Side-chain swaps in a minibinder against the DsbD N-terminal domain

The target is a thiol:disulfide interchange protein DsbD N-terminal domain-containing protein from Gammaproteobacteria.

Target sequence: MQRVISSFIVAICVFGAPPVESQGSFGSSFGAPDLLAPEQAFIVSQPRADVIEIAIADGTYLYDERTIVQNDTGDILETTRSASEMYDDPLLGPTAIHKKRLHMTVSSAPNLMVLTYQGCADIGFCYPPQQTELSFSR

Starting binder: NPFRGREWLERLLEEAYRELGSEEFVEKWKDIYEEKTREFREENWDREDAEEAMEEFQEMLREFAEELKEDVEEEKRRQQ

A model of the two together, with the target as the first chain:
């Protein structure tokens, strides 16, 4: 059981079996962070027929101007929204964004709505525009 | 939260600073990062395939880290 002096034997395993060398790019010891899929970064829900909520993952944000709600013929619907904040975007300049949560109440909400949204991760990746159909079912 | 991308970049640049003691080197690579991400954003703003764009961005990050590492090693040789 002296082989359990293994802290030294574990070092041998490190020398003899460096499996990390056979995987991924070299230098990935600090590994680039994984990006969340858009539907994981921005979780859309419809808790009421006229309410749309977007949970916004830490390290991401949504553009207020790029988040719109339309009916099934493409007309933009009026919304009342939770407060945005101003952000000096490297590409767009000053723009309103949402972090953590966006709450929207839709005026005269129809049964079928189409939500379009676009946001970015702080690491500098901007997701392409996303589109989701919503229909409330009780 | 391990997804904090700014923290990843900050840790890489901190390590480069510990290796080299050069604020100028760190600022150079910070500027390179900002330019690469700006260019990617412009080119991919309206892209239809989000998954493919994400994969390409992650490859850009891996390439950035490799290029930075190589430049750190070269700069270490110059300082010696």
């Amino acid at each position: 059981m002296q082989r359990v002096i293994s802290s030294f034997i574990v070092a041998i395993c490190v020398f003899g079996a460096p499996p990390v060398e056979s995987q991924g790019s070299f230098g990935s010891s600090f590994g680039a962070p994984d990006l969340l899929a858009p539907e994981q970064a921005f979780i859309v829900s419809q808790p009421r027929a006229d309410v749309i909520e977007i949970a916004i993952a830490d390290g991401t944000y949504l553009y207020d101007e790029r988040t719109i709600v339309q009916n099934d013929t493409g007309d933009i619907l009026e919304t009342t929204r939770s407060a945005s904040e101003m952000y000096d975007d490297p590409l767009l300049g000053p723009t309103a964004i949402h972090k953590k949560r966006l709450h929207m109440t839709v005026s005269s909400a129809p049964n079928l709505m189409v939500l379009t949204y676009q946001g970015c991760a702080d690491i500098g990746f901007c997701y392409p525009p996303q589109q989701t159909e919503l229909s409330f079912s009780r | 939260n391990p997804f904090r991308g700014r923290e990843w970049l900050e840790r890489l640049l901190e390590e480069a600073y510990r290796e080299l003691g050069s604020e100028e080197f760190v600022e150079k690579w910070k500027d390179i990062y900002e330019e690469k991400t700006r260019e990617f954003r412009e080119e991919n703003w309206d892209r239809e395939d989000a998954e493919e764009a994400m994969e390409e961005f992650q490859e850009m990050l891996r390439e950035f880290a490799e290029e930075l590492k190589e430049d750190v090693e070269e700069e270490k040789r110059r300082q010696q």

Every structure and change in binding described here is a computed prediction, not a lab measurement.

1. The first candidate pairs Met54 to Phe with Lys69 to Ser, both in the binder's third helix. Met54 rests on target Leu35, Ala37 and Phe125, and Lys69 lies against target Phe26. When you put these swaps in, predicted affinity roughly holds, and the starting design remains the current lead. Phe54 also reaches target Leu36 and Pro38, Ser69 nearly lets go of Phe26, and the binder shifts. A gain and a loss may be cancelling.

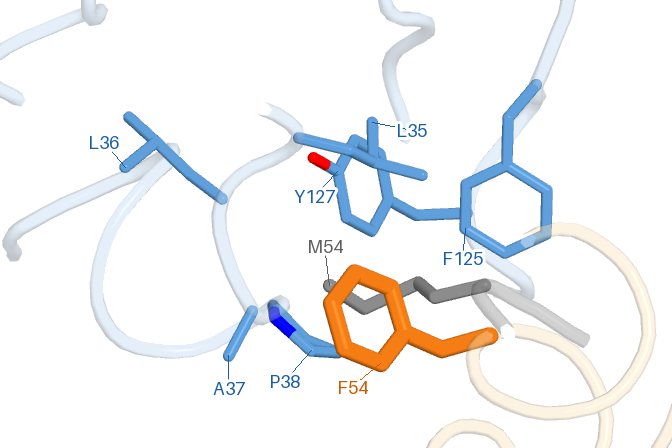
Met54 to Phe among target Leu35, Ala37, Pro38 and Phe125, with the old side chain gray, the new one orange and target residues blue. These views use one predicted model apiece and draw its polar contacts as dashes; the text follows the consensus of the predictions, so the two can differ.

2. Next come Phe3 to Tyr, in the opening loop, and Phe57 to Thr, in helix 3. Phe3 touches target Leu35 and Ala121, while Phe57 nestles against Leu35, Ile123, Gly124 and Phe125. The predicted affinity trails the current lead's by a wide margin. The model cannot place this binder reliably, plausibly because a small, polar threonine leaves that greasy patch uncovered.

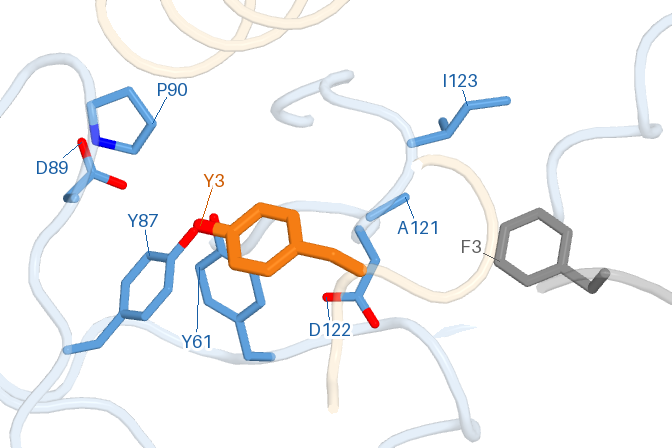
Phe3 to Tyr, overlaid on the earlier pose near target Ala121, Asp122 and Ile123.

3. Arg47 to Tyr changes a loop residue that grazes target Pro128, and Lys69 to Leu changes the neighbor of target Phe26. From what the model says, the pair likely diminishes binding severely. No dependable complex emerges, so contacts cannot tell you which swap is responsible.

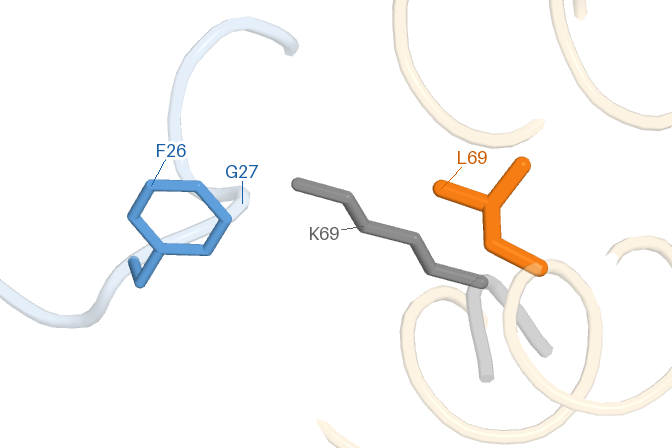
Lys69 to Leu, overlaid on the earlier pose beside target Phe26 and Gly27.

4. Gln58 to Tyr and Leu61 to Met both fall in helix 3. Gln58 hydrogen bonds to the backbone of target Pro33 and touches Leu35, while Leu61 covers target Ala32, Pro33 and Ile123. There is reason to expect weaker binding. Tyr58 moves its hydrogen bond to the backbone of target Leu35, and Met61 keeps only Pro33. Thinner packing here may outweigh the contacts that helix 1 picks up.

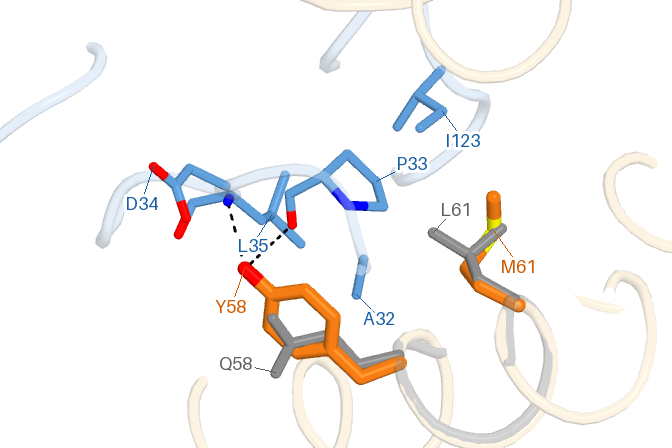
Gln58 to Tyr and Leu61 to Met near target Ala32, Pro33, Leu35 and Ile123, with the old binder overlaid on the new pose.

5. This candidate combines Arg4 to Lys, at a loop position without lasting target contact, and Ala50 to Val, where helix 3 meets target Pro128. The binder is a stronger predicted hit and becomes the current lead, carrying both swaps forward. Val50 spans target Pro38 and Pro128, while binder Arg11 and Leu12 gain target Phe30 and Phe26, respectively. Valine's extra methyl groups plausibly suit the proline rings, though neither swap is tested alone.

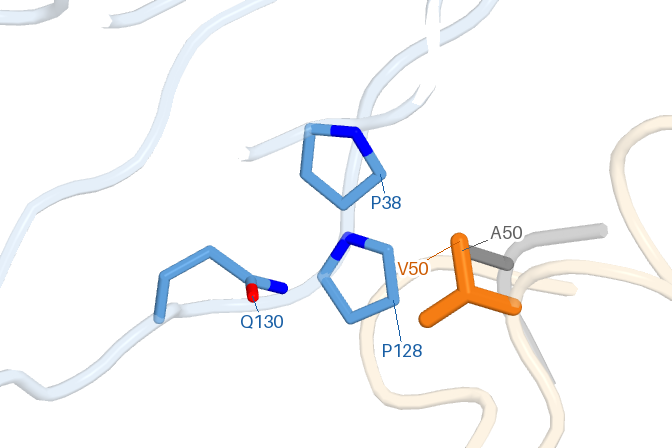
Ala50 to Val beside target Pro38, Pro128 and Gln130.

6. Arg41 to Gln comes with Phe57 to Ile. From helix 2, Arg41 forms a salt bridge with target Asp89, hydrogen bonds to the Gly124 backbone and leans on Leu91 and Cys126. Phe57 covers the patch around target Phe125. With these swaps in, predicted affinity falls sharply, and no convincing placement is found. Glutamine cannot supply the charge and isoleucine lacks the broad ring, so either could be costly.

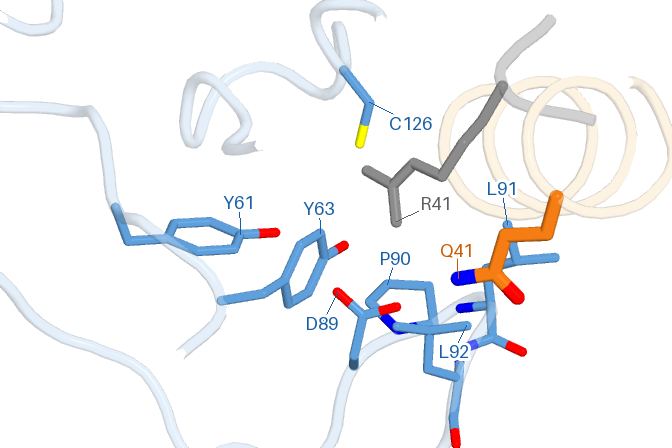
Arg41 to Gln, overlaid on the earlier pose near target Asp89, Leu91 and Cys126.

7. Two rings are exchanged in Phe3 to Met and Phe40 to Met. Phe3 has no regular partner in the current lead, while Phe40, in helix 2, touches target Phe125. The computed affinity lags far behind the current lead's. The binding geometry is too uncertain to show why.

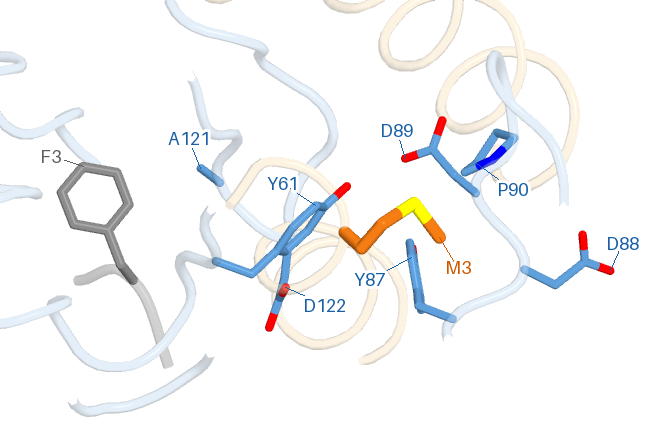
Phe3 to Met, overlaid on the earlier pose near target Tyr87, Pro90 and Ala121.

8. Pro2 to Ser, in the opening loop, and Glu73 to Asp, in helix 3, replace residues that make no consistent target contact. Going by the model, they likely weaken binding greatly, and the binder finds no settled position. Contacts do not explain this. A floppier loop or aspartate's poorer fit in helices might disturb the binder's own shape.

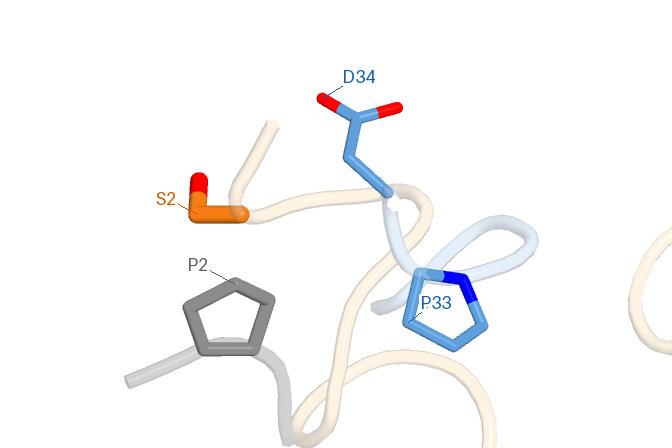
Pro2 to Ser, overlaid on the earlier pose near target Pro33 and Asp34.

9. Asp46 to Leu and Arg47 to Trp sit in the loop between helices 2 and 3. Both old residues brush target Pro128, and Asp46 also skims Pro129. You can expect this pair to make binding weaker. Trp47 settles on target Pro128, but Leu46 finds no partner and binder Arg11 loses target Phe30. Bulky hydrophobic groups may suit this turn poorly.

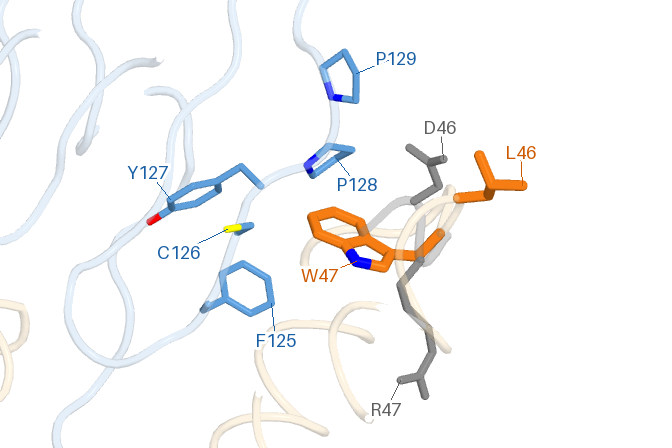
Asp46 to Leu and Arg47 to Trp beside target Tyr127, Pro128 and Pro129.

10. Arg11 to Lys alters a helix 1 contact with target Phe30, and Leu61 to Met alters the packing against target Ala32, Pro33 and Ile123. This binder is a much weaker predicted hit than the current lead, with no trustworthy bound arrangement. Both candidates carrying Met61 fare badly, which suggests that branched leucine fits better without proving it.

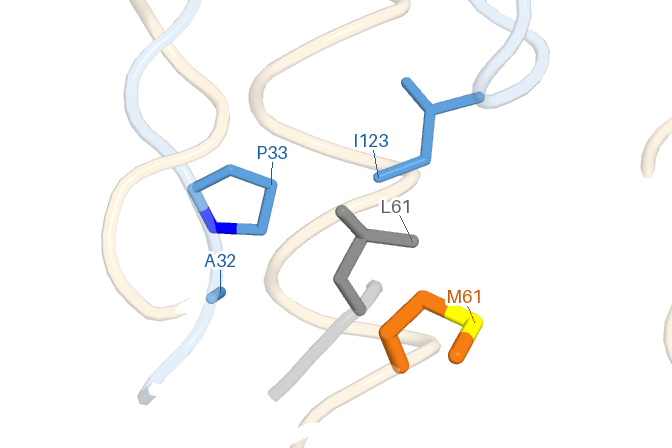
Leu61 to Met, overlaid on the earlier pose against target Ala32, Pro33 and Ile123.

11. Val50 to Ala trims the residue spanning target Pro38 and Pro128, and Phe57 to Tyr adds a hydroxyl to the ring on target Leu35 and Ile123 through Phe125. When you make both swaps, modelled affinity drops steeply. Tyr57 keeps those neighbors and adds a hydrogen bond to the backbone of target Ile123, but Ala50 loses target Pro38, and helix 1 loses contacts with Phe26 and Phe30. Burying the hydroxyl may cost more than its bond repays.

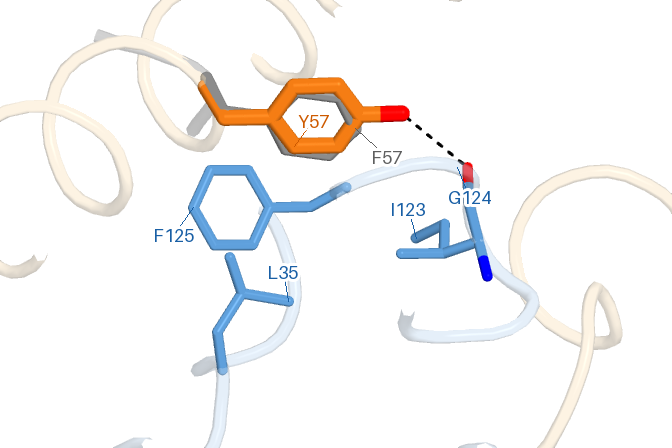
Phe57 to Tyr against target Leu35, Ile123, Gly124 and Phe125.

12. Glu19 to Ala, at a helix 1 position with no stable target contact, accompanies Lys69 to Gln, next to target Phe26. The expected affinity falls far short of the current lead's, and the docking is unresolved. Lysine's long hydrocarbon stem may suit the ring, but serine is tolerated in candidate 1, so the cause stays open.

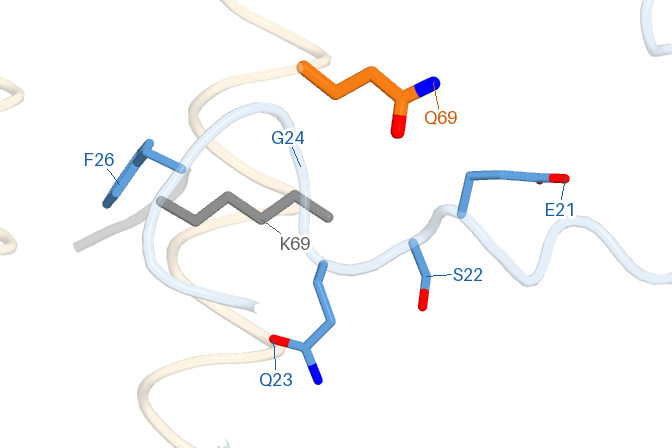
Lys69 to Gln, overlaid on the earlier pose near target Gln23, Gly24 and Phe26.

13. Leu12 to Tyr enlarges a helix 1 residue on target Phe26, while Phe57 to Leu shrinks the one beside target Ile123 and Phe125. The model indicates that binding likely suffers badly, and it offers no reliable complex. Tyr12 might crowd its site, or Leu57 might underfill the space left by the ring.

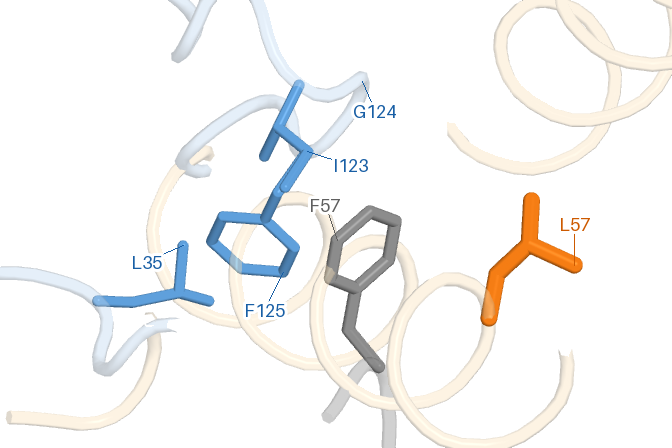
Phe57 to Leu, overlaid on the earlier pose against target Leu35, Ile123 and Phe125.

14. Phe40 to Ile replaces a ring touching target Phe125, and Arg47 to Gly removes a side chain that only grazes target Pro128. There is reason to expect stronger binding, and both swaps pass into the current lead. Ile40 has no lasting contact and Gly47 makes very little, but binder Asp46 gains a salt bridge with target Arg66, Trp45 regains target Leu92, and Ala16 meets target Phe26. Glycine's flexibility may let the loop seat better, though Ile40 could contribute too.

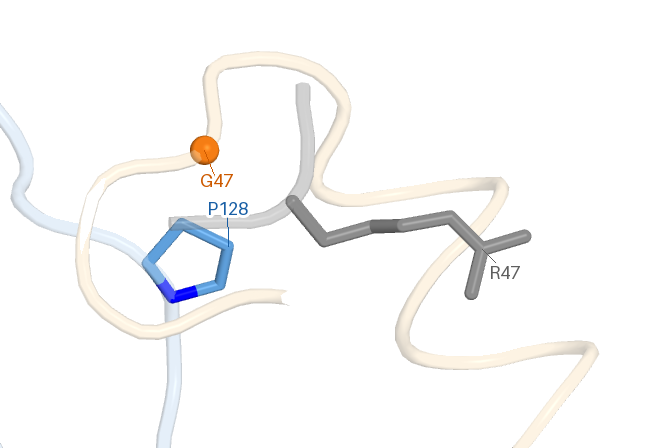
Arg47 to Gly beside target Pro128.

15. Pro2 to Asn changes a loop residue with no regular target partner, and Lys69 to Glu reverses the charge beside target Phe26. The result is a far weaker predicted hit. Glu69 still touches that ring, but the binder shifts, its Arg11 and Leu12 lose target Phe30, and Leu12 also leaves Phe26. Loosening helix 1 is a plausible cause, which either swap could trigger.

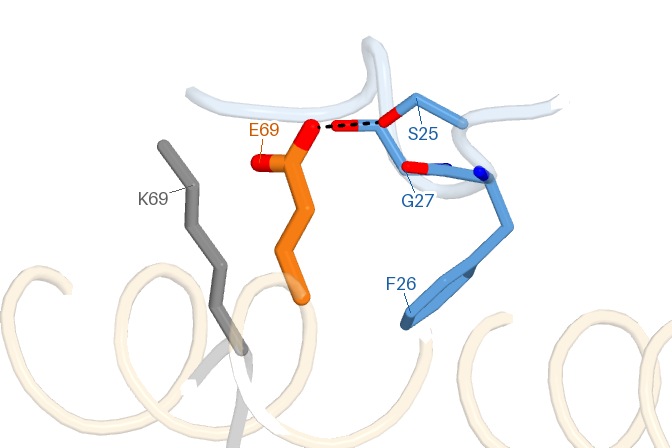
Lys69 to Glu beside target Ser25, Phe26 and Gly27.

16. Val50 to Ala, against target Pro38 and Pro128, is now paired with Gln79 to Arg, at the end of helix 3 and without steady target contact. With both in, predicted affinity stays about level, so the current lead is unchanged. Ala50 reaches both prolines and Arg79 engages nothing consistently, suggesting that valine is dispensable in this background.

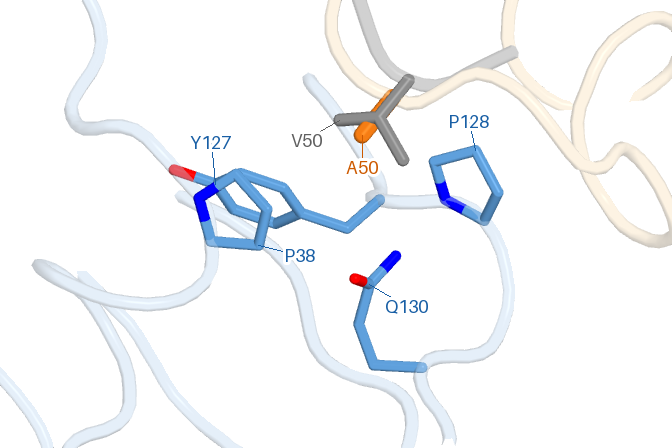
Val50 to Ala among target Pro38, Tyr127, Pro128 and Gln130.

The best design overall is candidate 14, which is predicted to bind far better than the start and has a confidently modelled interface. It carries Arg4 to Lys, Phe40 to Ile, Arg47 to Gly and Ala50 to Val.

Final binder: NPFKGREWLERLLEEAYRELGSEEFVEKWKDIYEEKTREIREENWDGEDVEEAMEEFQEMLREFAEELKEDVEEEKRRQQ

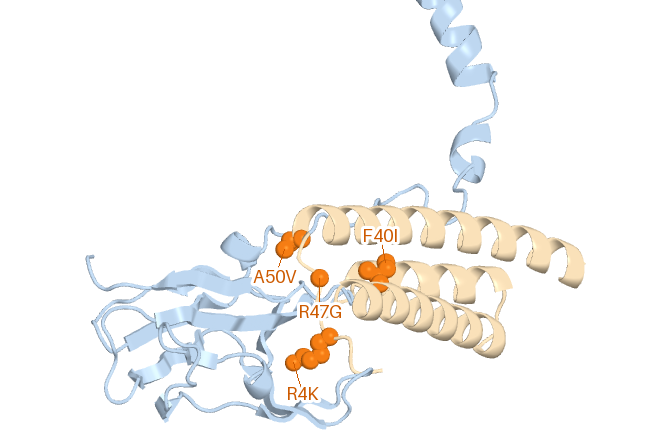
The final complex, with the target pale blue, the binder pale orange and side chains that differ from the start as orange spheres.

Because every swap comes paired, preferences at single positions are inferences. The predictions favor hydrophobic cover over target Leu35 and Ile123 through Phe125, supplied by binder Phe57 with Met54 and Leu61 alongside. They also favor a positive Arg41 facing target Asp89, and a binder loop in which aromatic Trp45 meets target Tyr63, Leu92 and Gln118, acidic Asp46 pairs with target Arg66, and position 47 is glycine. A small nonpolar residue at binder position 50 suits the target's prolines, while binder Arg11, Leu12, Ala16 and Lys69 offer hydrocarbon surface to target Phe26 and Phe30.

The clearest thing to avoid is replacing binder Phe57, since candidates with Thr, Ile, Tyr or Leu there are all predicted to bind far worse. The predictions also disfavor candidates with Met61, a large aromatic at 47, or a replacement for Pro2 or Phe3, and no change to Lys69 comes with a gain. A binder residue with little target contact is not necessarily safe to swap.